Designing a minibinder against a bacterial phosphohistidine phosphatase

A phenylalanine presents its aromatic ring from one of the helices of our target, a bacterial phosphohistidine phosphatase, amid a mix of hydrophobic and charged side chains. Facing this site is a helical minibinder of 68 residues. All structures and outcomes here come from computation, and none from experiment.

The target sequence: MKKLIFIRHGRAEDQVAGISDFERSLTVKGKVISREMACRFKEKENKHGLLFITSPAFRALETAYIFAGEFGIKPEEIQIDSNLYFRADIKHLITILNKTDKEIETIALFGHNPSITELPDRLCRDGCEFLTKTSIVCISFPVSKWSELKTDSGKQEYFLKPVKKNEQDLYT

The starting binder: MSEKEELEKLDRDTLVVEGARAAYQALKNGEELTEEIVIEYAKKYPQFSEEEIKRIAKLVVKMKDILN

Modelled complex:
């Protein structure tokens, strides 16, 4: 059995003059919520056979590093894939899968809407719902090799959404 | 907790990414961006260890290569 986990990056700063979209980073609130979601993710997963692949955009990279920290996964073990930012479609995902070692049991992908919602929706037999910021969806596939994975064949194992909090919760 | 206190709970790896973003923003328009150039720039930030500065440098160069 193989698992694909799709994680949308946390809340990021607005784009302002002099800062490209690529350079937008997580807000303080985005980092706090990402840490909370990483703890919930750790309750569902373990680091054995777990591979992190992230978009290079700083907001996704920061989210991936926060999640990796809960597992003791070293930054050198996190893969950065430019097409998770520039061209995150099914064709690119299949390319990632075809080069992934069979000893890897679970791939966690950190990315952006719309693709971070569209990919699991295409992969899951019954579709998947929209991912809000910092949401996590896990999809399992009844295959022993990554090359055997097919669209419309996955089962949603879990979907985690952050609990909404107002800014006052940060001070109590 | 204040906003500052929440930031102090973040691990060192997250701070390395923030340092890399700052260094990338400062250095991205230079003619050549090498790890040595980034290391020299990052040394002025005493909050980072030598190991962390090397990690910042590797990350900045990787980001520049991706965005070529």
């Amino acid at each position: 059995m193989k698992k694909l986990i799709f994680i949308r990056h946390g809340r990021a700063e607005d784009q302002v003059a002099g800062i490209s979209d690529f350079e937008r980073s997580l807000t303080v609130k985005g980092k706090v919520i990402s840490r909370e979601m990483a703890c919930r993710f750790k309750e569902k997963e373990n680091k054995h056979g777990l591979l992190f692949i992230t978009s290079p955009a700083f907001r996704a990279l920061e989210t991936a590093y926060i999640f990796a920290g809960e597992f003791g996964i070293k930054p050198e073990e996190i893969q950065i894939d430019s097409n998770l930012y520039f061209r995150a479609d099914i064709k690119h995902l299949i390319t990632i899968l075809n080069k992934t070692d069979k000893e890897i049991e679970t791939i966690a992908l950190f990315g952006h809407n719309p693709s971070i919602t569209e990919l699991p929706d295409r992969l899951c037999r019954d579709g998947c719902e929209f991912l809000t910021k910092t949401s996590i969806v896990c999809i399992s596939f009844p295959v022993s090799k990554w090359s055997e994975l097919k669209t419309d064949s996955g089962k949603q194992e879990y979907f985690l959404k952050p609990v909404k909090k107002n800014e006052q919760d940060l001070y109590t | 907790m204040s906003e500052k206190e929440e930031l102090e709970k973040l691990d060192r790896d997250t701070l390395v990414v923030e340092g890399a973003r700052a260094a990338y923003q400062a250095l991205k328009n230079g003619e050549e961006l090498t790890e040595e150039i980034v290391i020299e720039y990052a040394k002025k930030y005493p909050q980072f260890s030598e190991e962390e500065i090397k990690r910042i440098a590797k990350l900045v160069v990787k980001m520049k290569d991706i965005l070529n």

Each design makes one mutation in the running best and is compared with it.

Where does serine in place of the binder's Ala20 belong: stronger binder, weaker binder or no change? Result: a much weaker binder, by prediction. Ala20, in helix 1, only grazes the target's Phe58, yet with serine the complex cannot be modelled reliably. A hydroxyl may be hard to accommodate beside that nonpolar ring. Alanine stays.

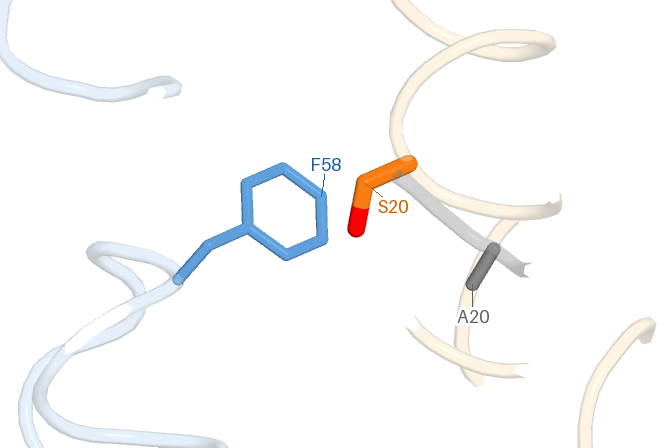
Serine (orange, as for all new side chains) in place of Ala20 (gray, old), overlaid on the earlier pose with the target's Phe58 (blue). Each close-up shows one of several predicted models, with close polar atoms joined by dashes; some don't hold up in repeat predictions, and the text doesn't count them.

Is lysine in place of the binder's Glu31 better, worse or a tie? Result: a predicted tie. This loop position makes no lasting contact with the target in either form, which probably explains why reversing its charge matters so little. We keep glutamate.

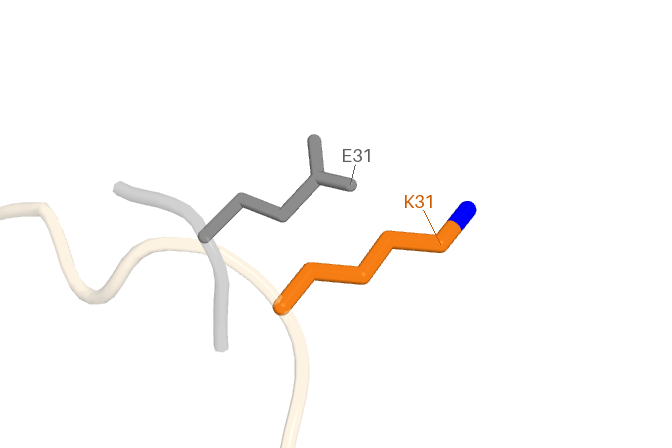
Lysine in place of Glu31, with no target residue near enough to draw.

Is binding gained or reduced with glutamine in place of the binder's Arg21? Result: sharply reduced, in the prediction. From helix 1, the arginine hydrogen-bonds to the target's Ser25 and the backbone of its Glu23, and lies against Phe58. Glutamine leaves no dependable placement for the binder. It can form hydrogen bonds too, but presumably lacks the reach or the charge needed here, so arginine remains.

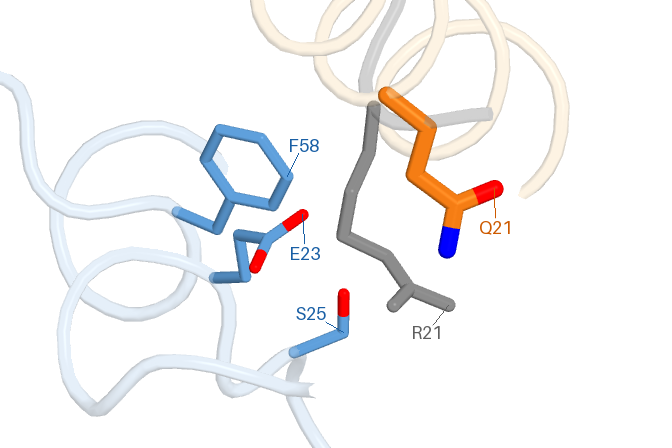
Glutamine in place of Arg21, with the target's Glu23, Ser25 and Phe58.

Does histidine in place of the binder's Tyr24 make a stronger binder, a weaker one, or no difference? Result: a far weaker predicted binder. Tyr24, a turn further along helix 1, rests against the target's Glu23 and Phe58. With histidine the docking becomes uncertain, perhaps because a smaller, more polar ring covers that surface poorly. Tyrosine is retained.

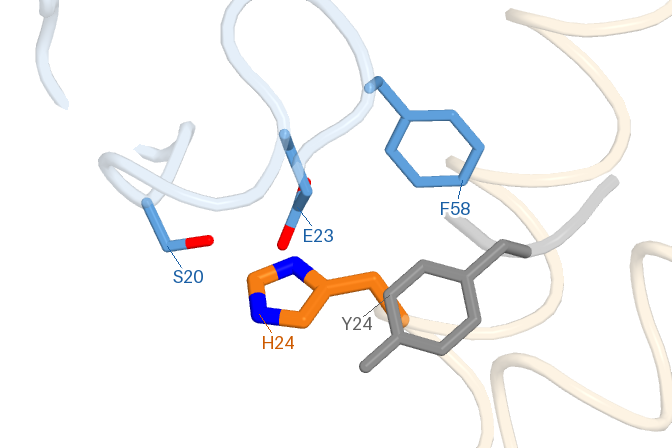
Histidine in place of Tyr24, overlaid on the earlier pose with the target's Ser20, Glu23 and Phe58.

How would you tag phenylalanine in place of the binder's Lys62: better, worse or tie? Result: better, as modelled. In helix 3, the lysine lies against the target's Ile80, while the ring meets both Ile80 and Pro56. These nonpolar neighbours plausibly prefer an uncharged partner. The binder also shifts: its Val17 now reaches the target's Phe58 and its Thr14 the target's Glu62, while its Tyr24 leaves Phe58 and its Lys28 loses a salt bridge to Glu23. This design becomes the running best.

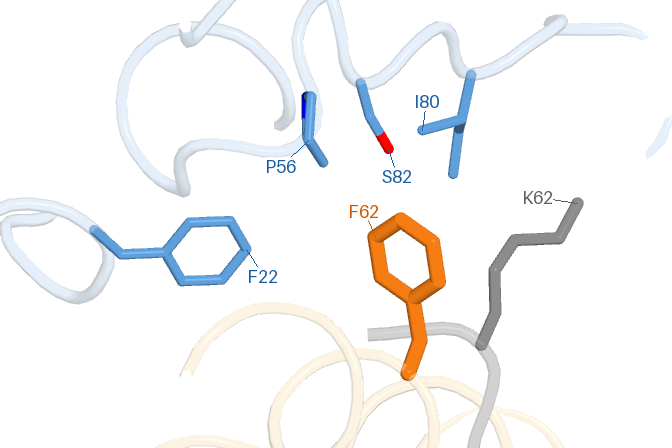
Phenylalanine in place of Lys62, with the target's Phe22, Pro56, Ile80 and Ser82.

Do we gain or lose binding with isoleucine in place of the binder's Lys58? Result: a predicted gain. Neither side chain at this helix 3 position holds a steady contact with the target, so direct contacts do not explain it. The pose does move. The binder's Lys9 gains a salt bridge to the target's Glu70, and its Glu6 and Leu10 settle against Arg35 and Lys31, while its Glu18 gives up a salt bridge to Lys31. The effect may be indirect, through how the helices sit. Ile58 joins Phe62 in the running best.

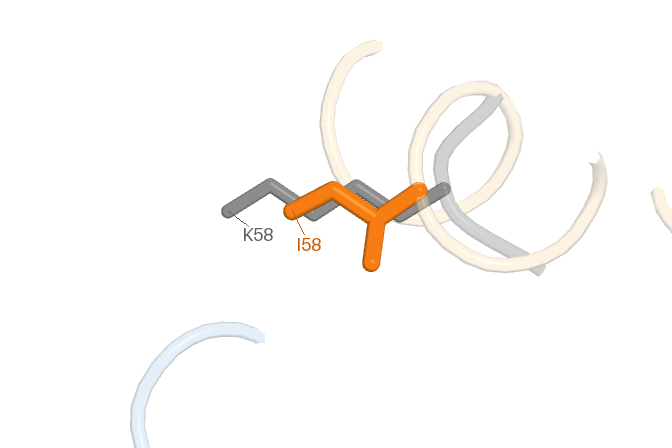
Isoleucine in place of Lys58, the old binder overlaid on the new pose, with no target residue close enough to show.

Which bin takes lysine back in place of the binder's Phe62: stronger, weaker or unchanged? Result: much weaker, by prediction. The ring sits against the target's Ile80, which lysine hardly reaches. The pose shifts again, restoring the salt bridge from the binder's Glu18 to Lys31 but breaking those from its Glu6 to Arg35 and its Lys9 to Glu70. Ile58 is still present, so it evidently cannot make up for the missing ring. Phe62 stays.

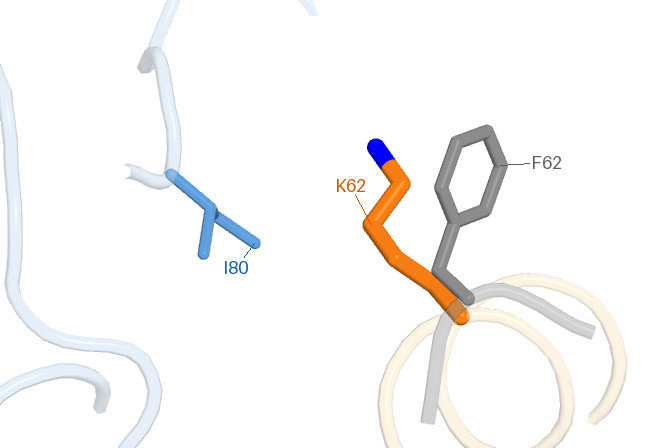
Lysine in place of Phe62, the old binder overlaid on the new pose, with the target's Ile80.

Better, worse or tie for leucine in place of the binder's Phe62? Result: a computed tie. Leucine keeps the contact with the target's Ile80 and also touches Pro56. Taken with lysine, this suggests that the position needs hydrophobic bulk, aromatic or otherwise. The running best keeps phenylalanine.

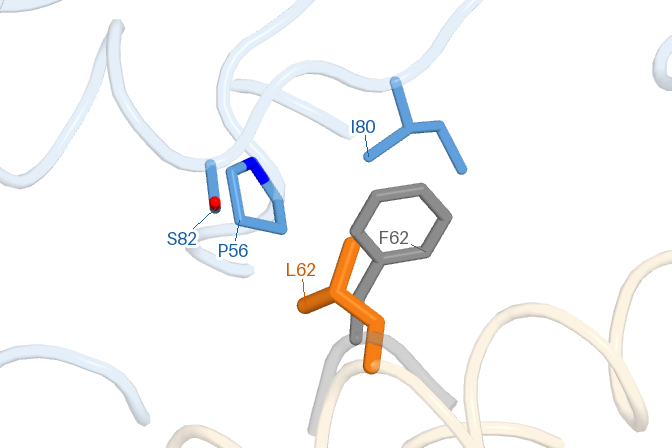
Leucine in place of Phe62, with the target's Pro56, Ile80 and Ser82.

Does binding rise or fall with asparagine in place of the binder's Glu6? Result: it is predicted to fall. Near the start of helix 1, the glutamate forms a salt bridge with the target's Arg35. Asparagine still touches that arginine and hydrogen-bonds to it, and the binder's Lys9 moves against it too. A neutral amide seems an incomplete substitute for the charge pair, and we keep Glu6.

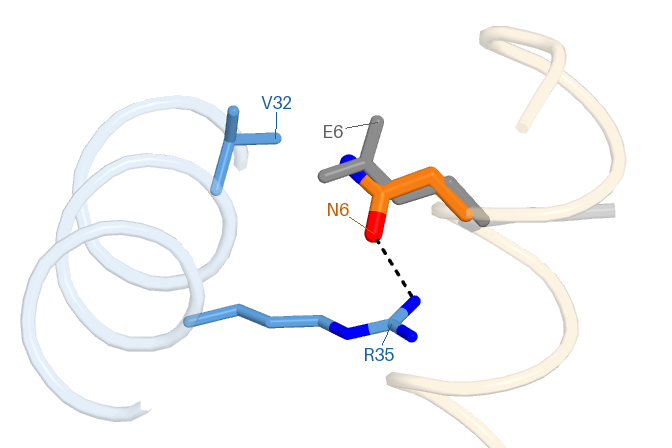
Asparagine in place of Glu6, with the target's Val32 and Arg35.

Would aspartate in place of the binder's Glu51 give a stronger binder, a weaker one or no change? Result: essentially no predicted change. Glu51, in helix 3, touches the target's Glu76 despite their like charges. The shorter aspartate loses the touch but leaves a negative charge nearby, so the electrostatics are probably much the same. Glutamate stays.

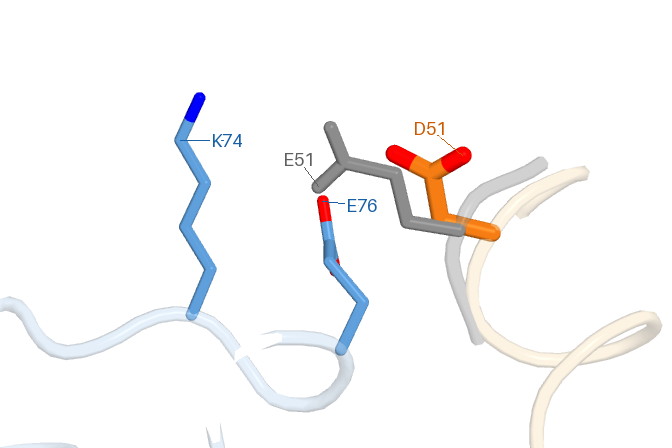
Aspartate in place of Glu51, with the target's Lys74 and Glu76.

Which tag fits aspartate in place of the binder's Ala20: better, worse or tie? Result: far worse, as modelled. Aspartate presses against the target's Phe58, where alanine only brushed it. The binder's Tyr24 and Arg55 find new hydrogen bonds, to Ser20 and Tyr65, but its Val17 loses Leu61 and its Arg55 loses the bond to Glu76's backbone. Closer contact likely costs more than it returns when it brings a charge against a nonpolar ring. Serine and aspartate are both larger and more polar than alanine, which we keep.

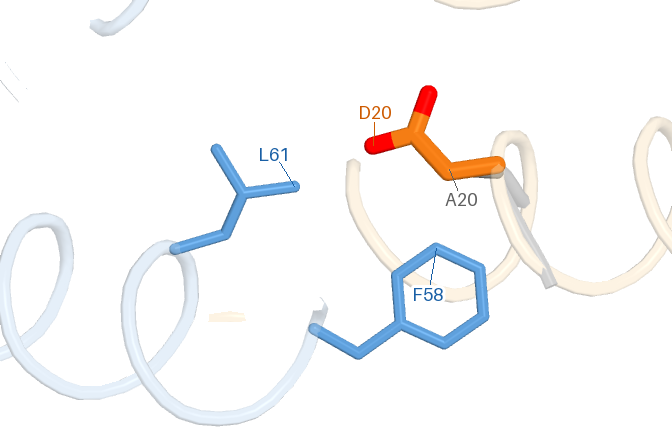
Aspartate in place of Ala20, with the target's Phe58 and Leu61.

Is binding gained or reduced with phenylalanine in place of the binder's Leu10? Result: greatly reduced, by prediction. This helix 1 leucine nestles among the target's Lys31, Val32, Arg35 and Ile66. With phenylalanine, no trustworthy arrangement emerges. The ring is hydrophobic but may be too large or rigid for the space, so leucine stays.

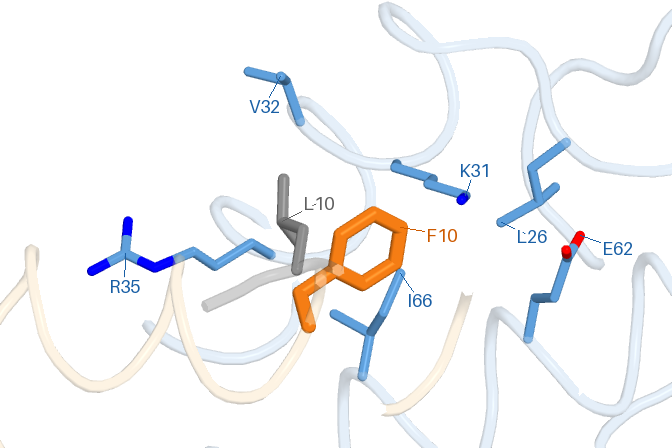
Phenylalanine in place of Leu10, overlaid on the earlier pose with target residues including Lys31, Val32, Arg35 and Ile66.

Stronger, weaker or no change with glutamine in place of the binder's Leu10? Result: predicted to be much weaker. Again the binder cannot be placed with confidence. Glutamine is near leucine in size, but brings a polar amide toward the target's Val32 and Ile66. Together the substitutions suggest that both shape and hydrophobicity matter here. Leu10 remains.

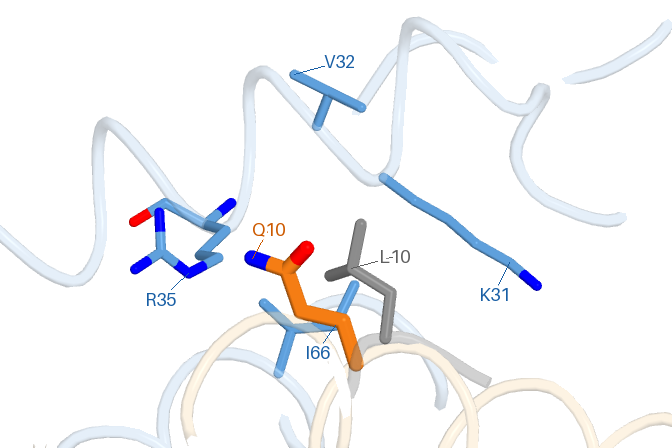
Glutamine in place of Leu10, overlaid on the earlier pose with the target's Lys31, Val32, Arg35 and Ile66.

Is lysine in place of the binder's Arg55 better, worse or a tie? Result: a tie, as computed. From helix 3, arginine hydrogen-bonds to the backbone of the target's Pro75, Glu76 and Ile78. Lysine keeps only the bond to Ile78, and the binder's Val17 loses touch with Tyr65. The contacts do not explain why this costs so little, though the retained positive charge may suffice. We keep arginine.

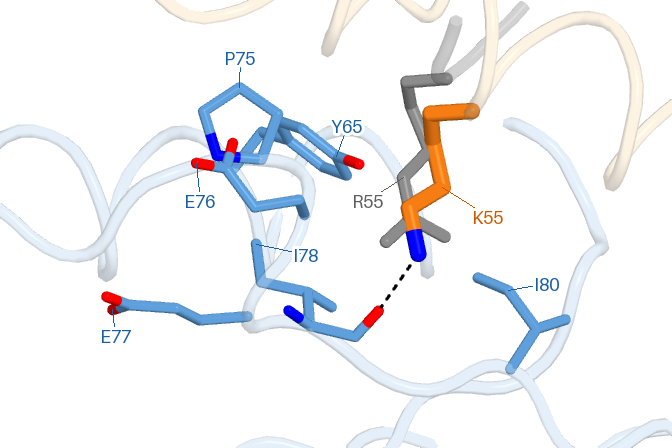
Lysine in place of Arg55, with target residues including Pro75, Glu76 and Ile78.

Do we gain or lose binding with lysine in place of the binder's Leu59? Result: a large predicted loss. This helix 3 leucine lies against the target's Leu61 and Ile80. Lysine keeps Ile80 but abandons Leu61, and it bonds to the backbone of Pro75 and Ile78, which the binder's Arg55 releases. It appears to sacrifice hydrophobic contact merely to take over its neighbour's partners. Leucine stays.

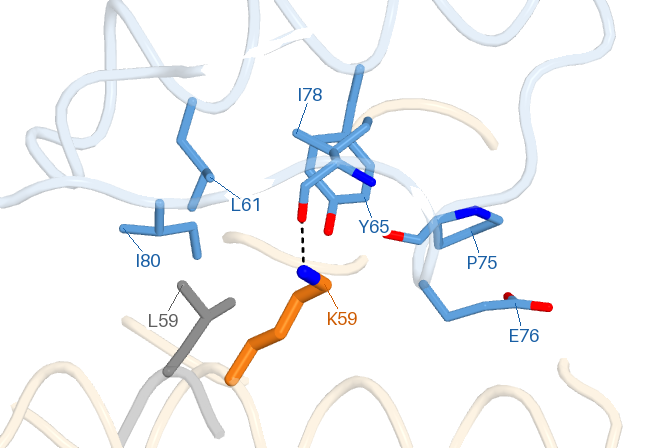
Lysine in place of Leu59, with target residues including Leu61, Pro75, Ile78 and Ile80.

Where does glutamate in place of the binder's Arg21 belong: stronger, weaker or unchanged? Result: a far weaker predicted binder. In the running best, the arginine hydrogen-bonds to the target's Ser25, lies against Phe58 and forms a salt bridge with Glu62. With glutamate, the modelled complex is unreliable. Like charges probably repel, but neutral glutamine also fared badly, so the loss of arginine's length and positive charge may be enough. Arg21 stays.

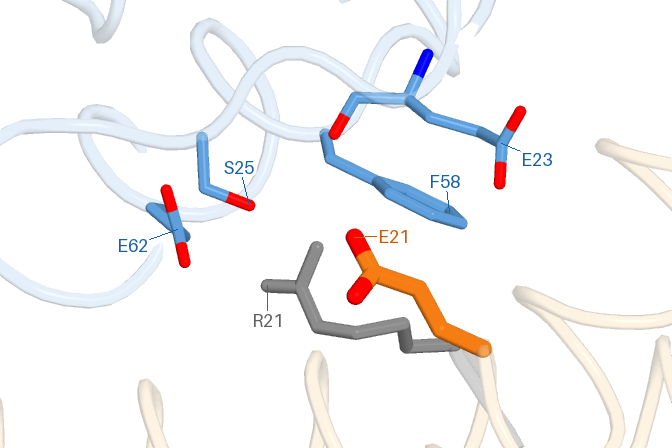
Glutamate in place of Arg21, overlaid on the earlier pose with the target's Glu23, Ser25, Phe58 and Glu62.

The best design overall carries phenylalanine in place of Lys62 and isoleucine in place of Lys58. It is predicted to bind far better than the starting design, with a confidently modelled interface.

Its sequence: MSEKEELEKLDRDTLVVEGARAAYQALKNGEELTEEIVIEYAKKYPQFSEEEIKRIAILVVFMKDILN

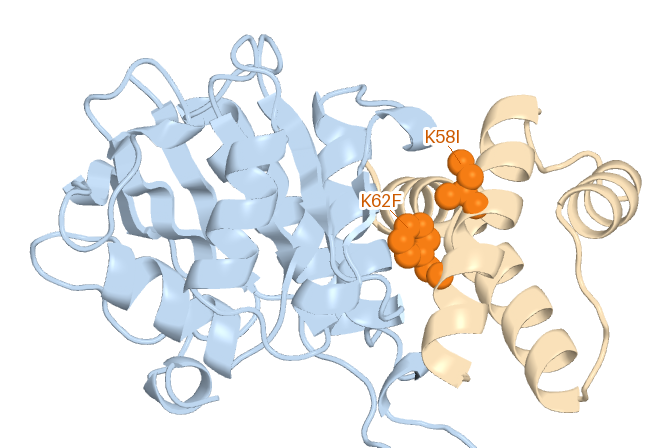
The final complex, with the target in pale blue, the binder in pale orange and the side chains that differ from the start as orange spheres.

So what does this target want? Along the binder's helix 1, the predictions favor an acid at position 6 facing the target's Arg35, and leucine at 10 against Val32 and Ile66. Around the target's Phe58 they favor a small nonpolar alanine at 20, tyrosine at 24, and arginine at 21 reaching Ser25 and Glu62. Along helix 3 they favor hydrophobic side chains by the target's Ile80, namely leucine at 59 and phenylalanine or leucine at 62, with isoleucine at 58 apparently helping indirectly. Positions 31, 51 and 55 tolerate the changes tried. The predictions argue against polar side chains at 10 and 20, a bulky ring at 10, histidine at 24, lysine at 59 or 62, and giving up the charge at 6 or 21.